Reshaping an antibody against a DUF2007 protein

The target is a DUF2007 domain-containing protein from Muribaculaceae, and the sequence used may be just one domain of it. The site spans strands, helices and neighbouring loops, with both hydrophobic and charged side chains.

Target sequence: MKQNHDPVVLLATYTSQPEAHAVKGMLEANGIVCTVSDELMSTIYGGIGAFPARLYVLRSQLALAQQLLAEHNDV

Starting antibody Fv: VH: EVQLVESGGGLVKPGGSLRLSCAASGYTSDKYYTHWVRQAPGKGLEWIGYIDLENDVTHYNEKFKTRFTISVDKAKNSAYLQMNSLRAEDTAVYYCTRSKKYLLAFLYWGQGTLVTVSS VL: DIQMTQSPSSLSASVGDRVTITCRASEDILYSLAWYQQKPGKVPKLLIYDADFLHTGVPSRFSGTGSGTDYTLTISSLQPEDVATYFCQQAYDPPYTFGQGTKLEIK

The predicted pose of the binder on its target:
Amino acid sequence: MKQNHDPVVLLATYTSQPEAHAVKGMLEANGIVCTVSDELMSTIYGGIGAFPARLYVLRSQLALAQQLLAEHNDV
Amino acid sequence: EVQLVESGGGLVKPGGSLRLSCAASGYTSDKYYTHWVRQAPGKGLEWIGYIDLENDVTHYNEKFKTRFTISVDKAKNSAYLQMNSLRAEDTAVYYCTRSKKYLLAFLYWGQGTLVTVSS
Amino acid sequence: DIQMTQSPSSLSASVGDRVTITCRASEDILYSLAWYQQKPGKVPKLLIYDADFLHTGVPSRFSGTGSGTDYTLTISSLQPEDVATYFCQQAYDPPYTFGQGTKLEIK
Repeated sequence: MKQNHDPVVLLATYTSQPEAHAVKGMLEANGIVCTVSDELMSTIYGGIGAFPARLYVLRSQLALAQQLLAEHNDV
Repeated sequence: EVQLVESGGGLVKPGGSLRLSCAASGYTSDKYYTHWVRQAPGKGLEWIGYIDLENDVTHYNEKFKTRFTISVDKAKNSAYLQMNSLRAEDTAVYYCTRSKKYLLAFLYWGQGTLVTVSS
Repeated sequence: DIQMTQSPSSLSASVGDRVTITCRASEDILYSLAWYQQKPGKVPKLLIYDADFLHTGVPSRFSGTGSGTDYTLTISSLQPEDVATYFCQQAYDPPYTFGQGTKLEIK
């Protein structure tokens, strides 16, 4: 029996690909491992009813990532 | 903290239209999604869609996409739900709610506004 | 669409009892699960987000657990003011869907 010790979880959903990637860059600069998805769908559809850009992190880093985002959004 | 107040509910005939408003006060920020959620009498909750307050991009539950439109007037700190081609099954209390983009739960709820669709 | 199934649909328990309510998603939702309390005649109120994070101001007798498709809300010692309908909601993939609710009553 082996459990996943640090699964991937959803941190945030953005309607703007540039915003998602800016947040990813900020989080990575602070040592957060993260990935953006749905980038291709937004490009294909030209932004019409844009698919959300989802940002994923490791579960162990979720609380810290949320704290970093709270500090940046509230400034 | 933000406070949300819905208005514009009422009685409307099948096939009619109605525009709901959601006024925000208190601490306000464009870093939220404003959602519309409804609850038929004695029933569960159903998500309708949201609008990104920063760029006005919307996402809809496909069930409502052809009849319902979400919009925002940032100058009035208000969001709107335009409902067209109303049916009896649309009878519900309509809530506006807000979530953060990085905290995907409905943090703030208005008191709701009742829409009744009946002959 | 991700279907959310709650059980039981209703529950009657005594003050002081440990109460558990379960929620099952039709697919893995990666901990993106919230719990809401709706007291009679009131609007829903957030209790738990991201499966196990307690929202500010919520009493510590409430807790969440789970992973994958199976999630649980626990009230460690039921209080009279906990009479409500409880809803789970997945926040993983739109349309964001709710469980059908669990009505909790005091014996």

All structures and binding outcomes here are computed predictions, and none is an experimental measurement. Residues are numbered sequentially along each chain, not by an antibody convention. Each candidate is built from the current lead, initially the starting antibody, and compared with it.

The first candidate, light-chain Tyr31→Asn with Asp93→Gln, is a large predicted regression. In the lead, Tyr31 of CDR-L1 rests against target Pro7, Val9 and Arg59, while Asp93 of CDR-L3 forms a salt bridge with target Arg54. The swaps remove a ring and a charge, but the candidate has no reliable pose to show which matters.

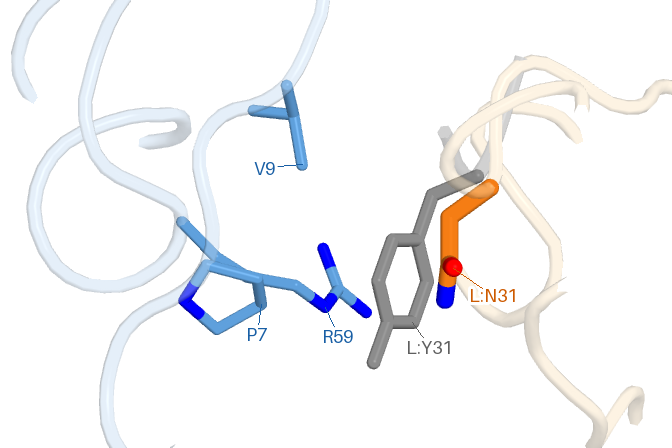
Light-chain Tyr31→Asn on the lead's pose near target Pro7, Val9 and Arg59, with the old side chain gray, the new one orange and the target blue. Throughout, dashed lines are the polar contacts of just the one model drawn; the discussion ignores those that don't recur across predictions.

With heavy-chain Tyr33→Trp and light-chain Tyr49→Trp and Tyr96→Leu in place, the antibody is predicted to fall far short of the current lead. Tyr33 of CDR-H1 hydrogen-bonds to the backbone of target Thr13 and lies against Thr13 and Thr15. The light-chain tyrosines only graze target Gln66 and Thr13, respectively. Tryptophan may fit poorly by the threonines, though no dependable pose emerges to check this.

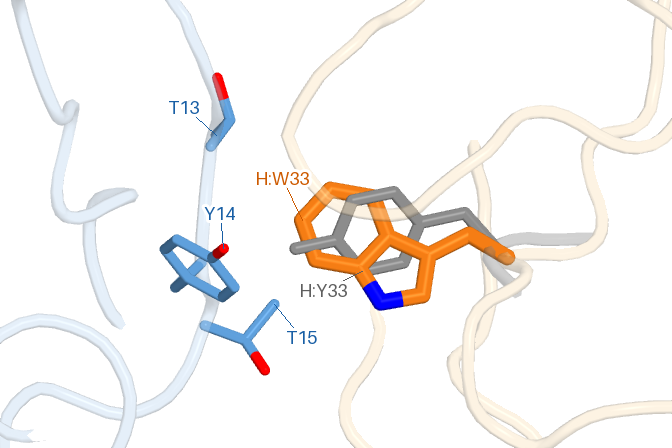
Heavy-chain Tyr33→Trp on the lead's pose, beside target Thr13, Tyr14 and Thr15.

After heavy-chain Tyr33→Pro and light-chain Leu30→Phe and Asp50→Pro, predicted binding deteriorates sharply. In the lead, Leu30 touches target Tyr56, and Asp50 of CDR-L2 touches target Leu62 and hydrogen-bonds to Gln66. Proline cannot make the side-chain hydrogen bonds of Tyr33 or Asp50 and may distort their loops. The pose is uncertain.

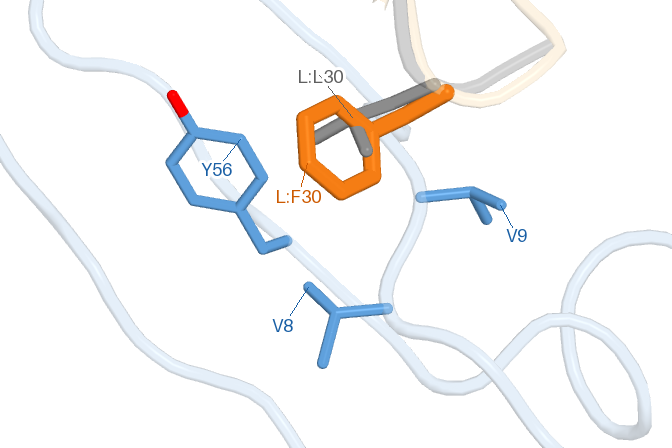
Light-chain Leu30→Phe on the lead's pose, near target Val8, Val9 and Tyr56.

The light-chain Leu30→Asn candidate is expected to bind more avidly than the current lead. Leucine leans on target Tyr56, whereas asparagine hydrogen-bonds to the backbone of target Val8 and Leu10 and sits against Val9. A small amide can pair with exposed backbone groups along a strand, which probably explains the gain. This candidate becomes the lead.

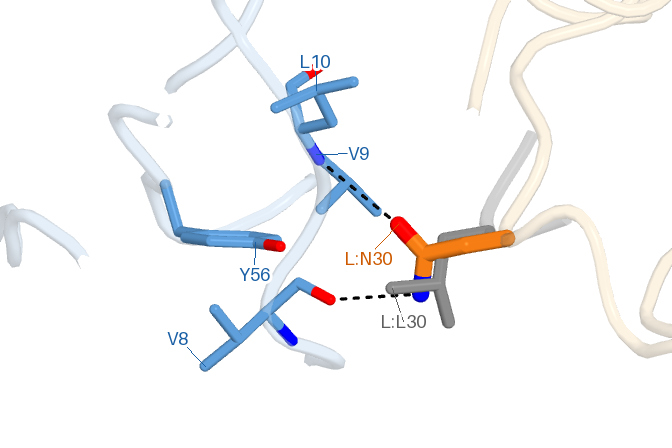
Light-chain Leu30→Asn with target Val8, Val9, Leu10 and Tyr56.

Next, heavy-chain Asp52→Met with light-chain Phe53→Met and Asp93→Glu gives a steep predicted regression. Heavy-chain Asp52 in CDR-H2 hydrogen-bonds to target Thr15, despite lying near the like-charged Glu19. Phe53 covers Leu62 and Ala63 on a target helix. The methionines give up a polar group and a rigid ring, and glutamate lengthens the partner of target Arg54. No trustworthy pose separates these effects.

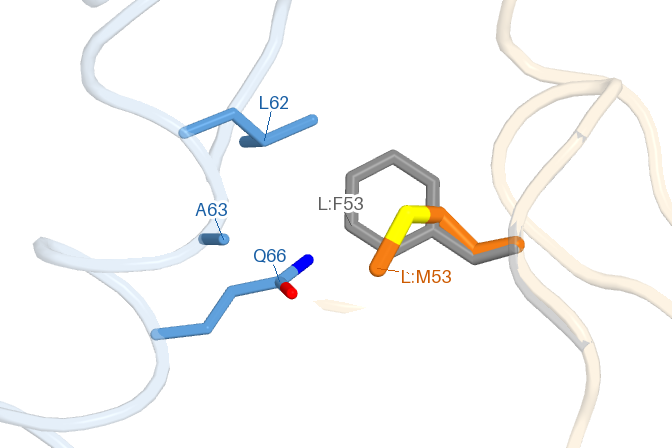
Light-chain Phe53→Met on the lead's pose, facing target Leu62, Ala63 and Gln66.

With heavy-chain Tyr33→Asp and light-chain Phe53→Met, the model has the antibody greatly underperforming the current lead. Rings disappear from beside both the target's Thr13–Thr15 stretch and its Leu62–Ala63 patch. Lost packing is a plausible cause, but the candidate cannot be placed with confidence.

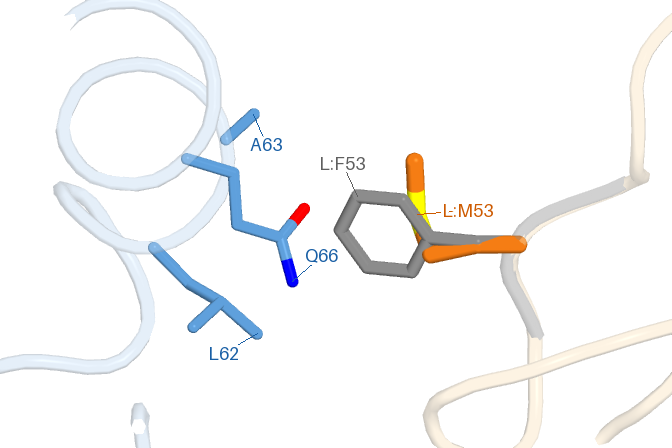
Light-chain Phe53→Met, from the candidate also carrying heavy-chain Tyr33→Asp, on the lead's pose by target Leu62, Ala63 and Gln66.

Following light-chain Asp52→Phe, Phe53→Leu and Tyr92→Lys, computed binding drops steeply. Phenylalanine cannot keep Asp52's salt bridge to target Arg59, and leucine offers the helix less surface. Tyr92 rests on target Leu10 and makes a backbone hydrogen bond to Arg54, so lysine would bring positive charge near that arginine. Any of these could contribute, and the pose is unresolved.

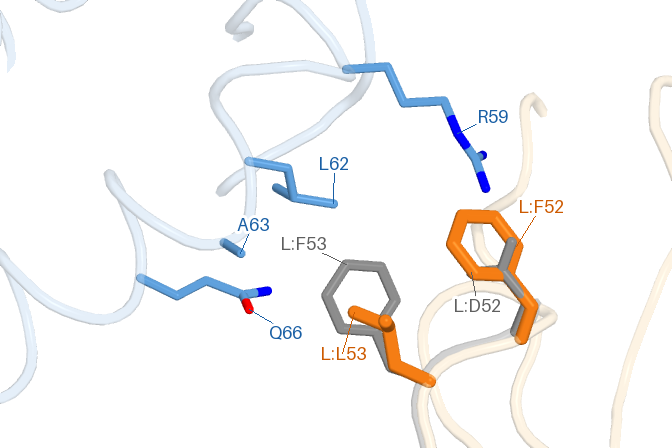
Light-chain Asp52→Phe and Phe53→Leu on the lead's pose, with target Arg59, Leu62, Ala63 and Gln66.

The candidate with heavy-chain Leu103→Ile and light-chain Tyr92→Phe should, by prediction, bind more tightly than the current lead. Phe92 keeps the contact with target Leu10 and the backbone bond to Arg54, so the hydroxyl seems dispensable. Position 103 in CDR-H3 shifts from brushing target Leu11 to brushing Gln66. Elsewhere, heavy-chain Asn55 gains a hydrogen bond to target Glu19. Neither swap can be credited alone, and both are carried forward.

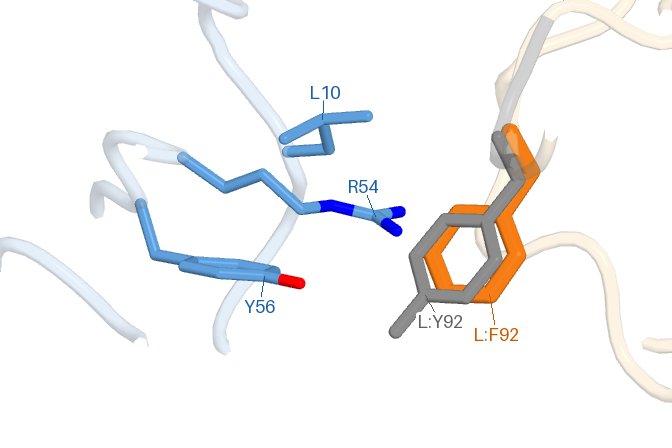
Light-chain Tyr92→Phe among target Leu10, Arg54 and Tyr56.

Heavy-chain Val57→Ile and Tyr102→Lys with light-chain Asn30→His make for a major predicted regression. In the lead, Val57 touches target Thr15, and Tyr102 of CDR-H3 nestles among target Leu11, Gln66, Leu69 and Ala70, hydrogen-bonding to the Ala70 backbone. Lysine seems ill suited to this largely hydrophobic patch, and histidine may not reproduce Asn30's bond to the target Val8 backbone. No reliable pose tests either idea.

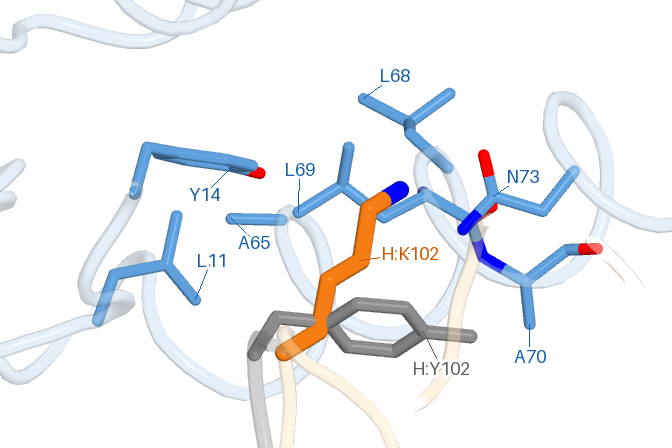
Heavy-chain Tyr102→Lys on the lead's pose, with target Leu11, Tyr14, Leu69, Ala70 and Asn73.

With heavy-chain Tyr27→Arg, Tyr33→Lys and Asn55→Asp, the antibody is modelled as far weaker than the current lead. Position 27 loses a marginal touch on target Asp74. Lys33 hydrogen-bonds to target Thr13 but lacks the ring's packing. Asp55 keeps its bond to target Thr15 and loses the one to Glu19, as might be expected between two acids. Heavy-chain Tyr50 also loses its packing on Thr15, and Asp52 its hydrogen bond, suggesting that the whole cluster loosens.

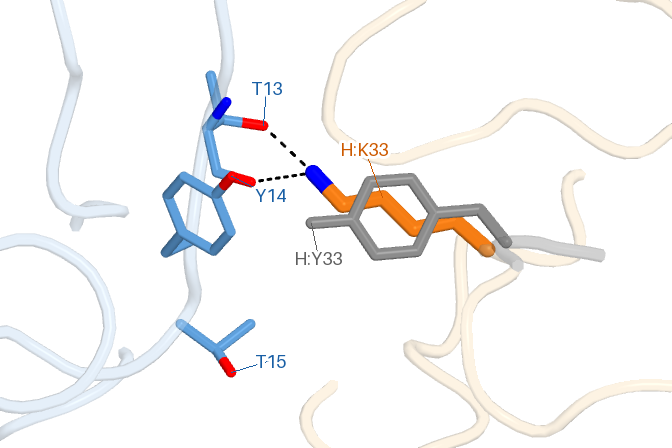
Heavy-chain Tyr33→Lys beside target Thr13, Tyr14 and Thr15.

After light-chain Tyr31→Lys alone, predicted binding deteriorates severely. The tyrosine lies against target Val9 and Arg59, and with lysine no convincing pose is found. Charge repulsion from the arginine is possible, but the earlier candidate with neutral asparagine here also fared badly, so loss of the ring is the likelier common thread.

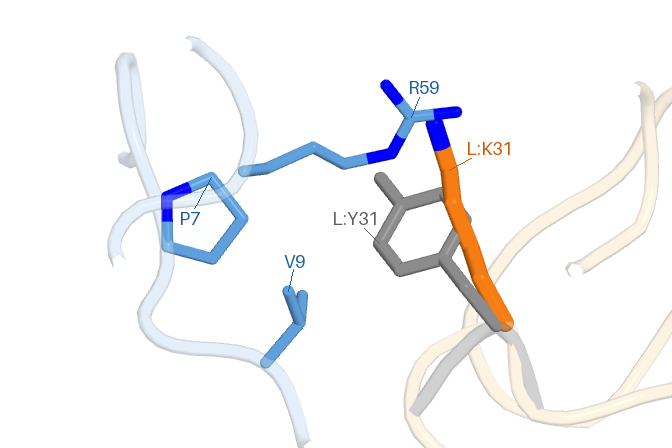
Light-chain Tyr31→Lys on the lead's pose, near target Pro7, Val9 and Arg59.

The heavy-chain Tyr33→His candidate is expected to bind less avidly than the current lead. Histidine only skims target Thr13, giving up the bond to its backbone and the packing on Thr13 and Thr15. Heavy-chain Tyr102 also loses its bond to the target Ala70 backbone. Together with the other swaps at position 33, this suggests that tyrosine's particular shape and hydroxyl reach matter.

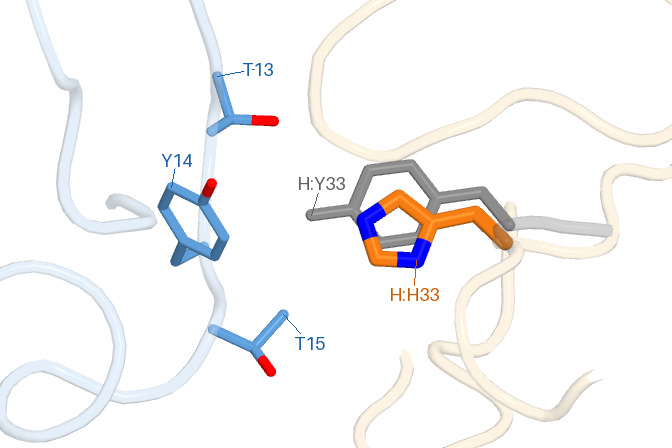
Heavy-chain Tyr33→His beside target Thr13, Tyr14 and Thr15.

Heavy-chain Asp52→Thr, Glu54→Lys and Val57→Ser together produce a large predicted regression. Removing the acids near target Glu19 should ease repulsion, yet neither Thr52 nor Lys54 keeps a stable target contact. Ser57 still touches target Thr15, but Asp52's bond to it is gone. So are heavy-chain Tyr33's packing on Thr15 and Asn55's bonds to Thr15 and Glu19. This network apparently outweighs any relief of charge.

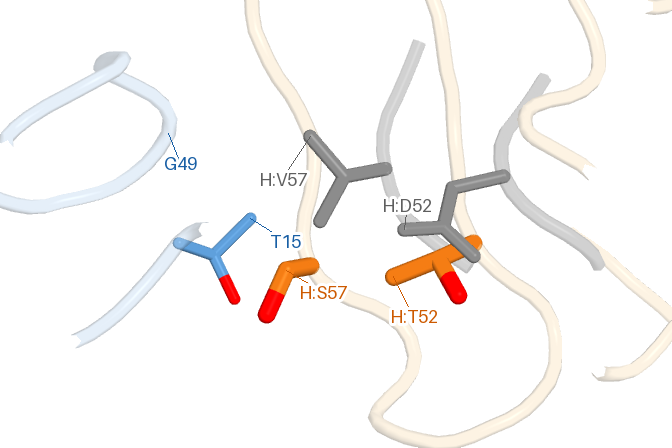
Heavy-chain Val57→Ser and Asp52→Thr with target Thr15 and Gly49.

With heavy-chain Asp52→Glu and light-chain Ser32→Trp, the antibody is predicted to trail the current lead badly. Glutamate keeps the charge but may overshoot target Thr15. Serine only just reaches target Leu10, and tryptophan could crowd that strand. Without a credible pose, both explanations remain guesses.

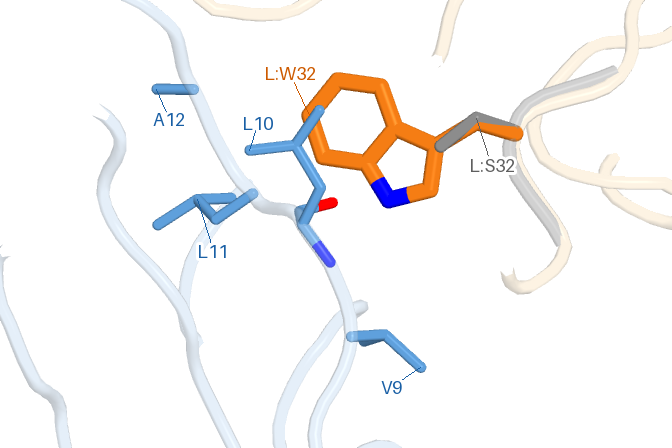
Light-chain Ser32→Trp on the lead's pose, by target Val9, Leu10, Leu11 and Ala12.

After heavy-chain Tyr27→Val and Asn55→Tyr and light-chain Asp93→Asn, predicted binding improves. Tyr55 gives up the bond to target Thr15 but packs against Ser16 and still hydrogen-bonds to Glu19. Heavy-chain Asp52 no longer sits close to that glutamate. Asn93 replaces the salt bridge to target Arg54 with a hydrogen bond, and Val27 makes no lasting contact. The added packing and eased repulsion may help, though no swap is isolated. All three are kept.

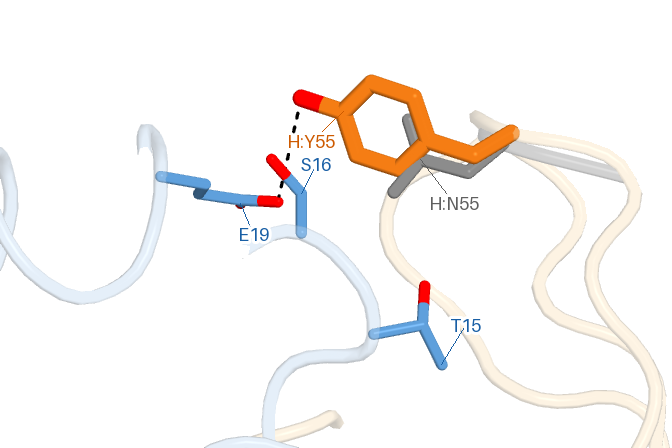
Heavy-chain Asn55→Tyr with target Thr15, Ser16 and Glu19.

This candidate is the best overall, with a confidently modelled interface and far better predicted binding than the start. It carries heavy-chain Tyr27→Val, Asn55→Tyr and Leu103→Ile, and light-chain Leu30→Asn, Tyr92→Phe and Asp93→Asn.

Final antibody: VH: EVQLVESGGGLVKPGGSLRLSCAASGVTSDKYYTHWVRQAPGKGLEWIGYIDLEYDVTHYNEKFKTRFTISVDKAKNSAYLQMNSLRAEDTAVYYCTRSKKYILAFLYWGQGTLVTVSS VL: DIQMTQSPSSLSASVGDRVTITCRASEDINYSLAWYQQKPGKVPKLLIYDADFLHTGVPSRFSGTGSGTDYTLTISSLQPEDVATYFCQQAFNPPYTFGQGTKLEIK

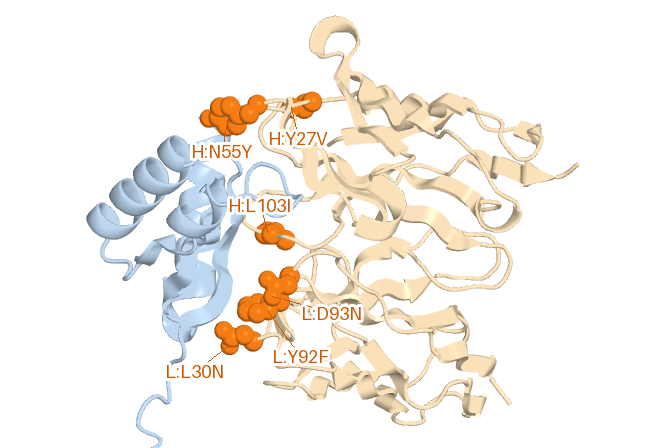
The final complex, with the target pale blue, the antibody pale orange and side chains that differ from the start as orange spheres.

Around target Thr13 to Glu19, the predictions favor heavy-chain Tyr33 bonding to the Thr13 backbone, a short acid at 52 bonding to Thr15, and a neutral hydrogen-bond donor at 55 facing Glu19. Heavy-chain Lys101, never varied, pairs with the Thr13 backbone and forms a salt bridge to Glu19, while the ring of Tyr102 covers target Leu11, Leu69 and Ala70.

On the light chain, they favor a small amide at 30 for the target's strand backbone, and aromatic rings at 31, 53 and 92 for target Val9, Leu62 and Leu10, respectively. Acids at 50 and 52 meet target Gln66 and Arg59, while a neutral amide at 93 appears sufficient for Arg54.

The single swaps give the firmest guidance: use light-chain Asn30, and keep light-chain Tyr31 and heavy-chain Tyr33. More tentatively, the predictions argue against prolines or tryptophans at the contact positions tried, lysines in place of packed rings, and removing acids near Glu19 at the cost of the bonds to Thr15.